# Side-chain replacements in a nanobody against HPr

The target is the bacterial phosphocarrier protein HPr.

Target sequence: MKEVKVKVVNPTGLHARPASLLVKEAAKYKSSITLTKNGKDYNAKSIMSVMAMGAAMGEELVLKVNGEDEDVAVTTIKNLIESFKD

Starting nanobody, numbered sequentially along the chain: EVQLLESGGGEVQPGGSLRLSCAASGFLIEDAFMSWYRQAPGKQREWVSIITGDDITDYAESVKGRFTISRDNAKNTLYLQMSSLRAEDTAVYYCARLSERRINPDHPSAEYWGQGTLVTVKP

In silico complex, binder last:
Amino acid sequence: MKEVKVKVVNPTGLHARPASLLVKEAAKYKSSITLTKNGKDYNAKSIMSVMAMGAAMGEELVLKVNGEDEDVAVTTIKNLIESFKD
Amino acid sequence: EVQLLESGGGEVQPGGSLRLSCAASGFLIEDAFMSWYRQAPGKQREWVSIITGDDITDYAESVKGRFTISRDNAKNTLYLQMSSLRAEDTAVYYCARLSERRINPDHPSAEYWGQGTLVTVKP
Repeated sequence: MKEVKVKVVNPTGLHARPASLLVKEAAKYKSSITLTKNGKDYNAKSIMSVMAMGAAMGEELVLKVNGEDEDVAVTTIKNLIESFKD
Repeated sequence: EVQLLESGGGEVQPGGSLRLSCAASGFLIEDAFMSWYRQAPGKQREWVSIITGDDITDYAESVKGRFTISRDNAKNTLYLQMSSLRAEDTAVYYCARLSERRINPDHPSAEYWGQGTLVTVKP
């Protein structure tokens, strides 16, 4: 299992469009992918889960990835979240 | 003007199937996050399913494997295929367009709602 911190950097946060892109990318991996916000876990492969999380700019999340492709997945998902622009 | 018009509700026996439709006007459903919600008598409206513009779908746990959300972009119409229906699926079903903004997990946060279509699963 890999666990890293990731910070939401775009002004509007993980709203509908970034949430959809995150879920689409996360779905490519066999690993389970979880984001933790304020001690609550959200499934990064579930669009309703990510939208319910609703992370805002400046919020720090814990990205947890567990599976056979976890090394590639953790790097790719962290970079994606930190690359969103409005 | 945005309008959402549900149809396809009715009475069905347990184990039966129905297909709900939601005709949208005033926007392109392919550009939107579209959802189905339902409200049983005496209960709060609850989320059932979502489809995004990128064809990402998700379902409430109580309906996974039995319901399928889809859309026809040429007809600008959202669908909910329901199968293996149970008495607890009896509800008014609502089509909704969700905001681009963050959804409040404790409340429905749709921008627009249809008027609903009643599904009754006979005991």

Nothing here is measured: every structure and every effect on binding is a computed prediction.

1. The first mutant combines I50W, D54W and E100Y. In the starting binder, I50 grazes target I47 and M51, D54 forms a salt bridge with target R17 and a hydrogen bond to S20, and E100 rests on target A16, with a hydrogen bond between their backbones. Predicted affinity is far lower than for the starting design, which remains the running best. No reliable pose emerges. Three large aromatic rings may crowd the interface while removing useful polar contacts, but their effects cannot be separated.

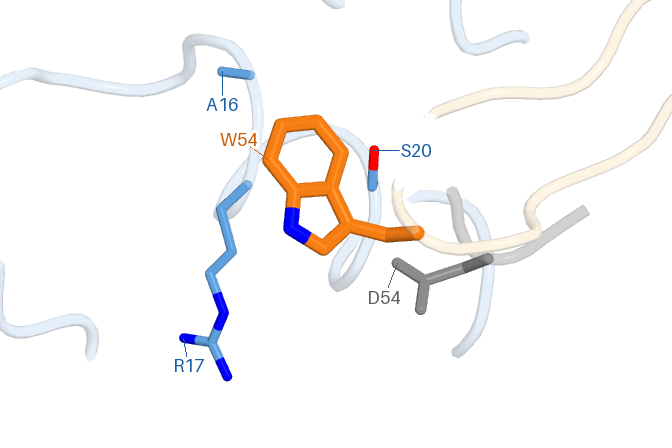
D54W beside target A16, R17 and S20, with the old side chain in gray, the new one in orange and target residues in blue. Each close-up shows one of several predicted models, with close polar atoms joined by dashes; some don't hold up in repeat predictions, and the text doesn't count them.

2. Next come D58L and E100L. Binder D58, in CDR2, lies against target S46 and I47 and hydrogen-bonds to S46 and the M48 backbone, while E100, in CDR3, meets target A16. Given these replacements, the binder is expected to bind far worse. The model cannot place it with confidence. A leucine side chain cannot accept the hydrogen bonds that aspartate does, which is a plausible cause, although E100L may contribute.

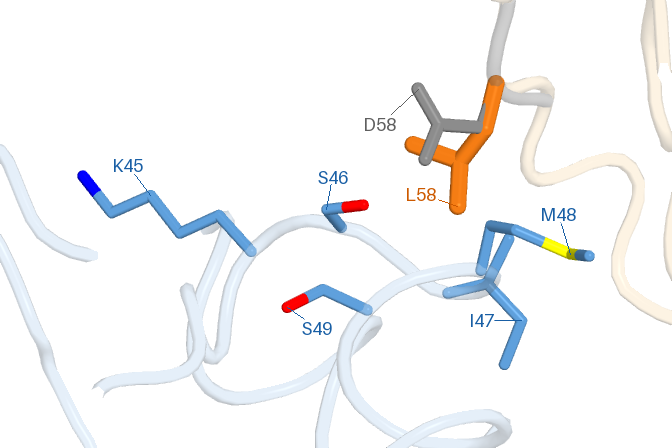
D58L laid onto the earlier design's pose, near target S46, I47 and M48.

3. N104S changes a CDR3 residue that has no lasting contact with the target. It is predicted to leave complex formation unaffected and is not kept. Serine makes no lasting contact either, so exchanging these small polar side chains presumably gives the target little to respond to.

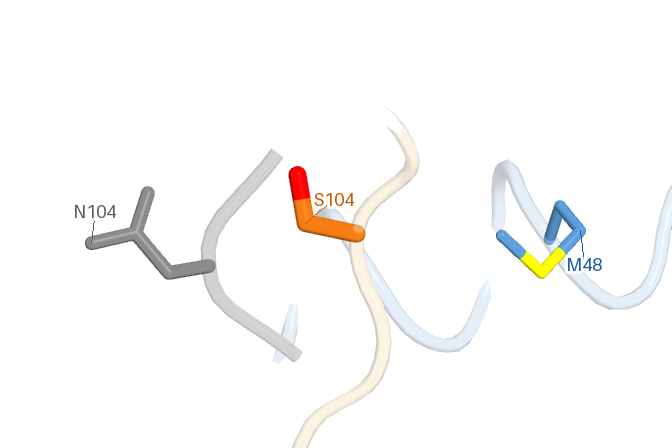
N104S and target M48, with the old binder laid onto the new pose.

4. This mutant carries I56T, D58Y and R102L. Binder I56, in CDR2, sits against target V23, K24 and I47, and D58 bonds to target S46 and the M48 backbone. R102, in CDR3, touches target G54 and bonds to its backbone, close to the like charge of K37. The predicted result is a far poorer binder than the running best. There is no trustworthy pose to inspect, but less nonpolar surface at 56 and the loss of the carboxylate at 58 are reasonable suspects.

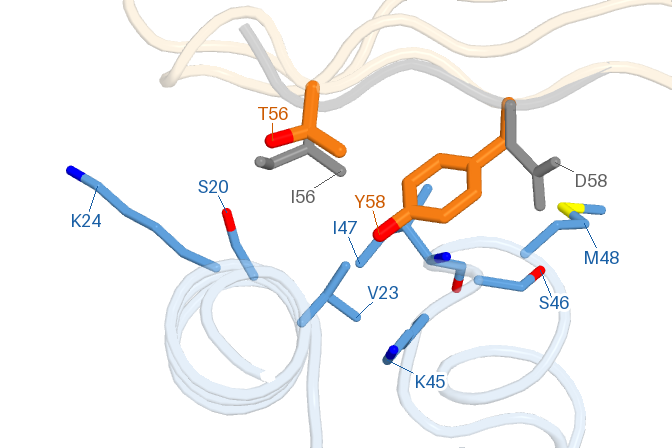
D58Y and I56T laid onto the earlier design's pose, near target V23, K24, S46, I47 and M48.

5. R102E and I103T alter neighbors in CDR3, where R102 lies near target G54 and K37 and I103 leans on target M51. The binder's predicted hold is about unchanged, and neither replacement is kept. Both new side chains only brush target H15. Binder T52 gains contact with target S20, while D58 loses its packing against S46 and its bond to the M48 backbone. Relief of the repulsion with K37 might offset the losses.

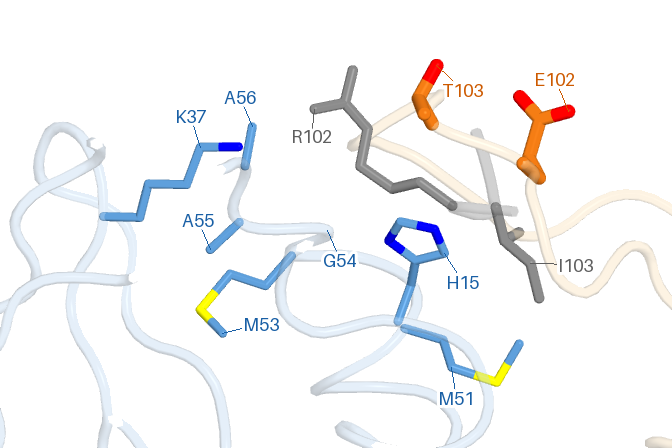
R102E and I103T with target H15, K37, M51 and G54.

6. D58R alone reverses the charge of the binder residue that bonds to target S46 and the M48 backbone. Its computed affinity is far lower than that of the running best, and no dependable pose is found. This time the effect belongs to position 58. Arginine is long and donates hydrogen bonds, so it probably cannot stand in for a short acceptor facing a backbone NH.

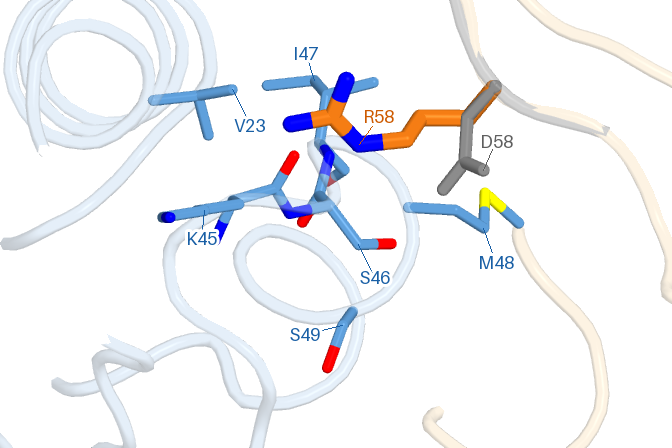
D58R laid onto the earlier design's pose, near target K45, S46, I47 and M48.

7. D54A, E100V and I103V replace the binder residues that meet target R17 and S20, A16, and M51, respectively. A binder given all three is predicted to bind worse. A54 only skims target S20 and K24, with no salt bridge or hydrogen bond. V100 still touches A16 but lacks the backbone bond, V103 has no stable contact, and binder D58 loses its bond to the M48 backbone. The combined loss of polar contacts probably explains the drop.

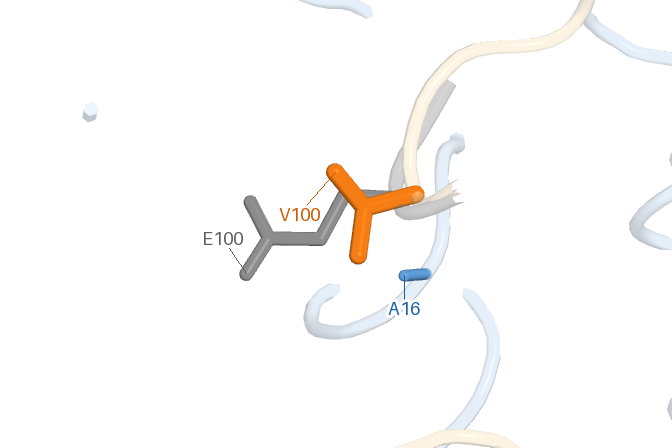
E100V with target A16.

8. T52N changes a CDR2 threonine that rests against target I47. Modelled complex formation is essentially unaffected, so threonine stays. N52 hydrogen-bonds to target S20 and gives up the I47 contact, which looks like an even trade of nonpolar packing for a polar bond.

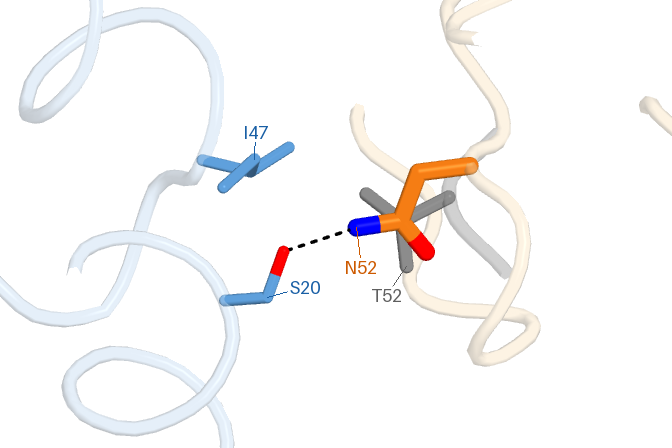
T52N with target S20 and I47.

9. I103T now appears alone, replacing the isoleucine that touches target M51. This binder is expected to be on par with the running best and is not carried forward. T103 makes no persistent contact, while binder R102 picks up target A56. The contact between position 103 and M51 therefore seems dispensable, or easily compensated.

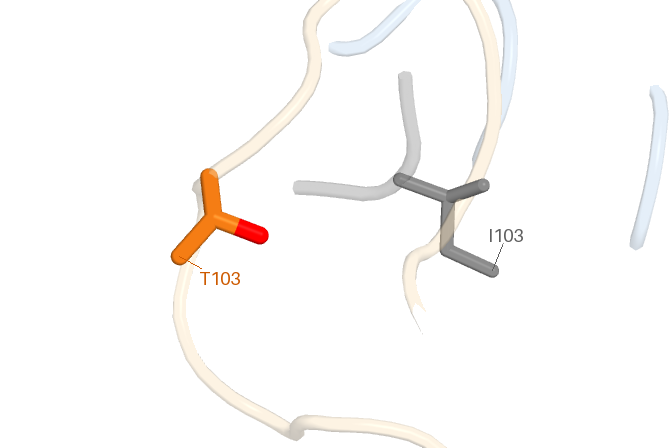
I103T, with the old binder laid onto the new pose and no target residue close enough to draw.

10. D54N and R102I remove two binder charges, one paired with target R17 and the other near target K37 and G54. The modelled grip stays about the same, and the starting design remains the running best. N54 loses the salt bridge but lies against target S20 and K24, bonding to the S20 backbone and, through its own backbone, to K24. I102 hardly reaches target M51, and binder D58 stops packing against S46. The new polar contacts may make up for the missing charge pair.

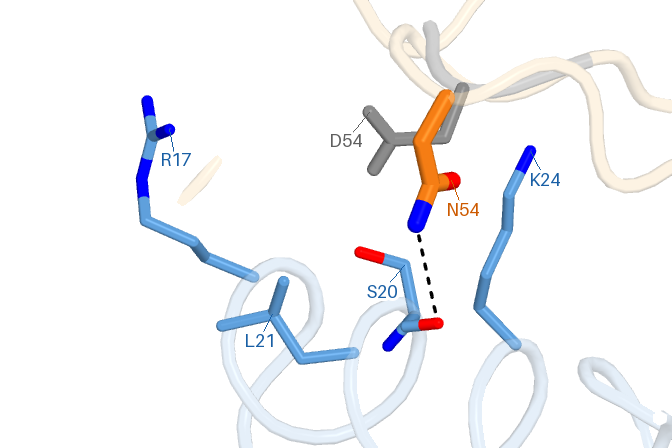
D54N with target R17, S20, L21 and K24.

11. I56V trims one carbon from the CDR2 side chain that sits against target V23, K24 and I47. Predicted affinity is far higher, and this mutant becomes the running best. V56 keeps the same partners, and the gains appear nearby: binder T52 now packs against target S20, while D54 packs against R17 and bonds through its backbone to K24. The smaller side chain probably lets CDR2 settle closer to the target helix while still covering the nonpolar patch.

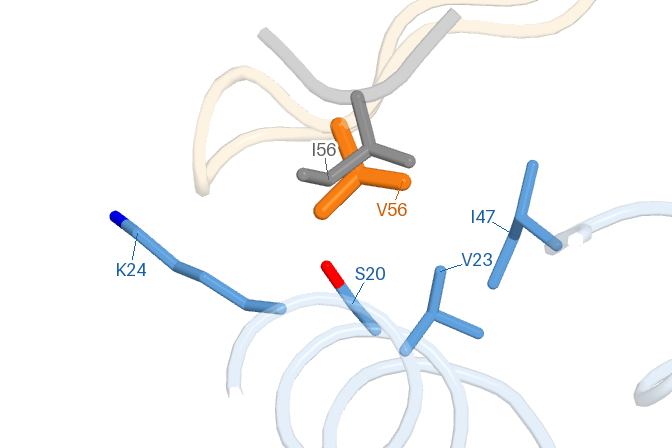
I56V with target S20, V23, K24 and I47.

12. T52I replaces a threonine that, in the new running best, hydrogen-bonds to target S20 and touches both S20 and I47. With isoleucine there, the binder is predicted to bind far worse. I52 retains only I47. Binder F33 loses its own contact with I47, and D54 loses both its packing and its salt bridge with target R17. Since polar asparagine is tolerated in the starting background, the missing hydrogen-bonding group is a likely cause, perhaps together with an awkward shape.

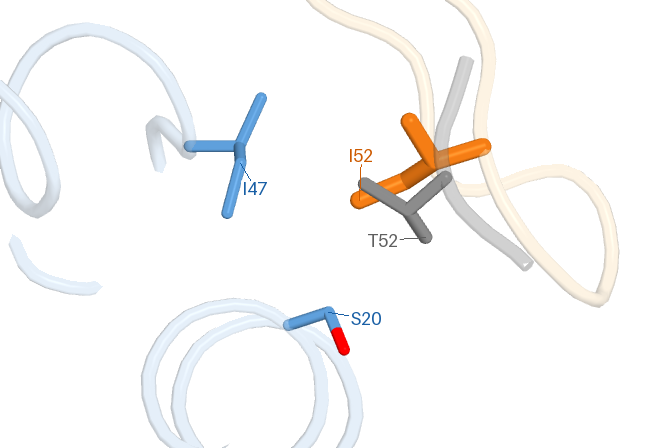
T52I with target S20 and I47.

13. F33W enlarges the CDR1 ring that covers target A16, S20, I47 and M51. It is predicted to make little difference to complex formation and is not adopted on this showing. W33 touches A16, S20 and I47 but not M51. The patch apparently has room for an indole, with no evident benefit from size alone.

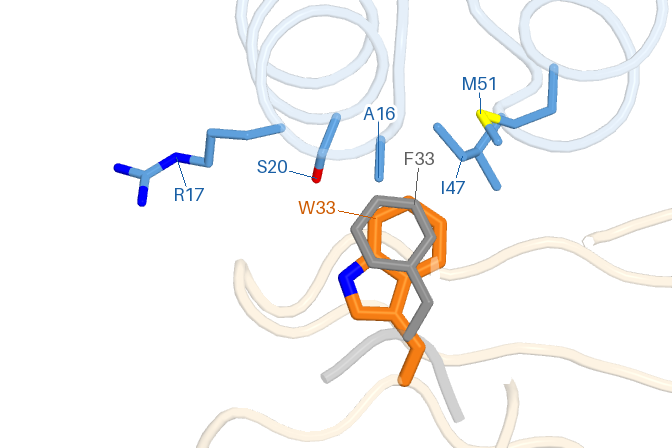
F33W with target A16, S20, I47 and M51.

14. F33W is now combined with S99N and N104S. Binder F33 covers the patch just described, while S99 and N104 in CDR3 have no regular target partner. This is predicted to be a better binder than the running best, and all three replacements are carried forward. W33 reaches target M51 as well as A16, S20 and I47, and N99 and S104 still lack steady contacts. Packing is lost between binder D54 and target R17, and between binder P105 and target M48. The contacts do not explain the gain. F33W and N104S are each neutral alone and S99N is never isolated, so no single replacement can take the credit.

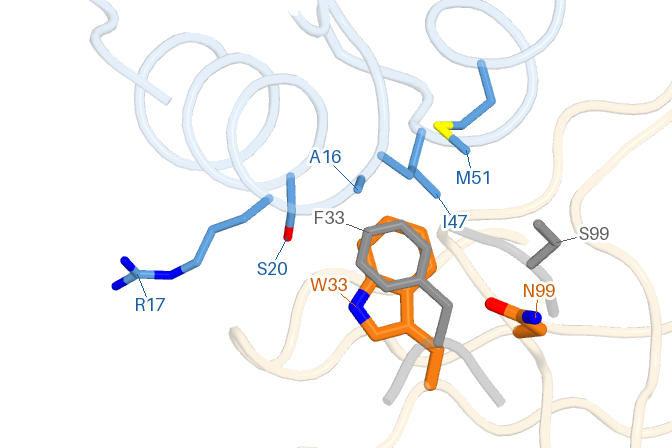
F33W and S99N with target A16, S20, I47 and M51.

15. This mutant pairs L28T with D54E. Binder L28, in CDR1, has no consistent target contact, while D54 forms the salt bridge with target R17 and hydrogen bonds with S20 and K24. The predicted hold tightens, and both replacements join the running best. E54 preserves those interactions and adds packing against R17, whereas T28 stays out of steady contact. Glutamate's extra methylene plausibly gives a more comfortable reach to the arginine, though an indirect effect of L28T cannot be excluded.

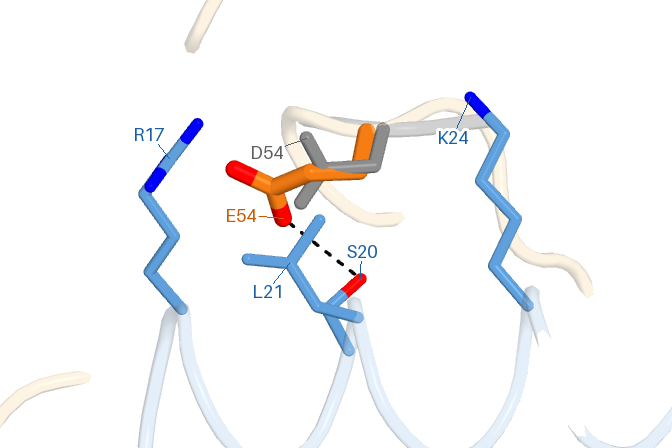
D54E with target R17, S20, L21 and K24.

16. V56Y and P105Y replace the binder valine lying on target V23, K24 and I47 and a CDR3 proline that just grazes target A52. Expected affinity is far below that of the running best. Y56 keeps valine's partners and bonds to the target K45 backbone, Y105 rests on A52, and binder I103 gains M51. However, binder D58 loses its bonds to S46 and the M48 backbone, and I50 comes off M48. The added bulk seems to buy new contacts at the cost of more valuable ones, and either tyrosine could be responsible.

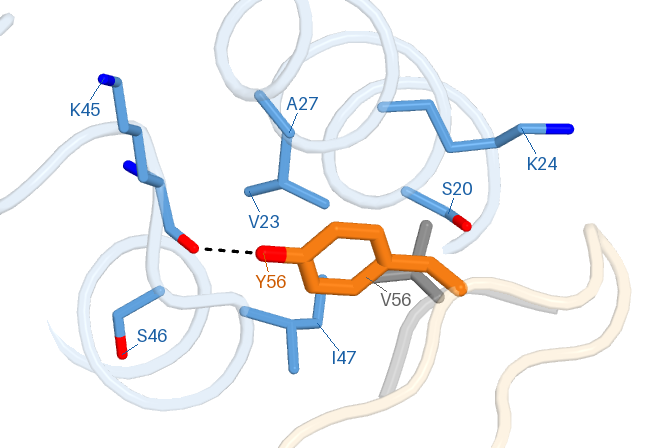
V56Y with target V23, K24, K45 and I47.

17. D58G removes the binder side chain that touches target I47 and M48 and bonds to S46 and the M48 backbone. Given glycine, the binder is expected to bind worse. G58 makes only glancing contact with I47, though binder V56 gains target S20. With no bulk added, the drop suggests that aspartate's own interactions matter, although greater backbone flexibility could also play a part.

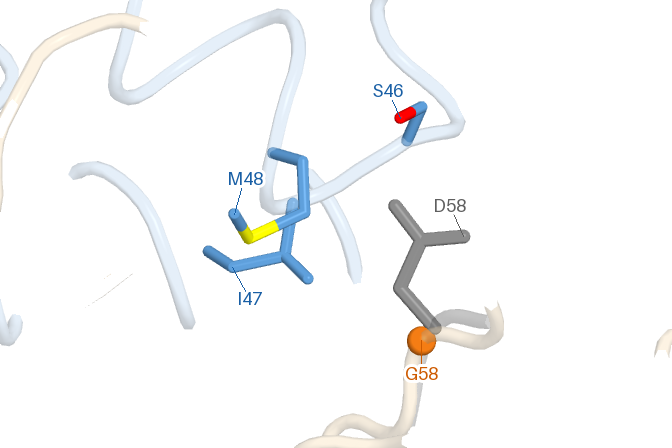
D58G with target S46, I47 and M48.

18. I50Y and I103R replace isoleucines in CDR2 and CDR3 that now touch target M48 and H15, respectively. The pair is predicted to disfavor complex formation strongly and is not kept. Y50 lies against I47 and M48, and R103 keeps H15 while bonding to the target G54 backbone. Binder D58, however, loses both its packing and its hydrogen bond with M48. The tyrosine may be pushing D58 aside, but this mutant does not separate it from the arginine.

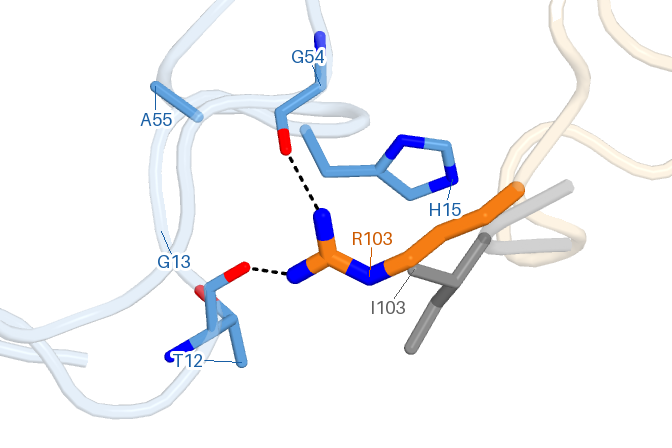
I103R with target H15, G54 and A55.

The best design overall is mutant 15, which carries L28T, F33W, D54E, I56V, S99N and N104S. It is predicted to bind far better than the starting nanobody, and its interface is modelled with confidence.

Final sequence: EVQLLESGGGEVQPGGSLRLSCAASGFTIEDAWMSWYRQAPGKQREWVSIITGEDVTDYAESVKGRFTISRDNAKNTLYLQMSSLRAEDTAVYYCARLNERRISPDHPSAEYWGQGTLVTVKP

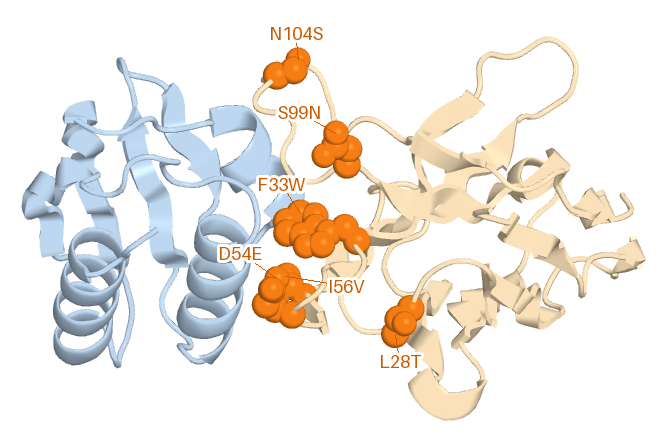
The whole final complex, with the target in pale blue, the binder in pale orange and the side chains that differ from the start as orange spheres.

Against HPr, the predictions favor an interface carried mainly by CDR2. Binder position 56 does best with a compact nonpolar side chain against target V23, K24 and I47, and valine there is the only replacement that gives a predicted gain by itself. Position 58 favors aspartate, bonded to target S46 and the M48 backbone, and every mutant that replaces it fares worse. Position 52 favors a small polar residue such as threonine, which can bond to target S20 while touching I47. Position 54 favors a hydrogen-bonding side chain near target R17 and S20, with glutamate in the best design and asparagine tolerated in one combination.

Around that core, the models favor phenylalanine or tryptophan at binder position 33, over target A16, I47 and M51. The best design also keeps framework W47 and CDR2 I50 against target M48, and E100 against A16, although none of these is varied alone. Binder positions 102 to 104 look more forgiving. The predictions argue against isoleucine at 52, against giving up D58, and against combinations that put large aromatic rings at 50, 54 or 56, even when those rings add contacts of their own.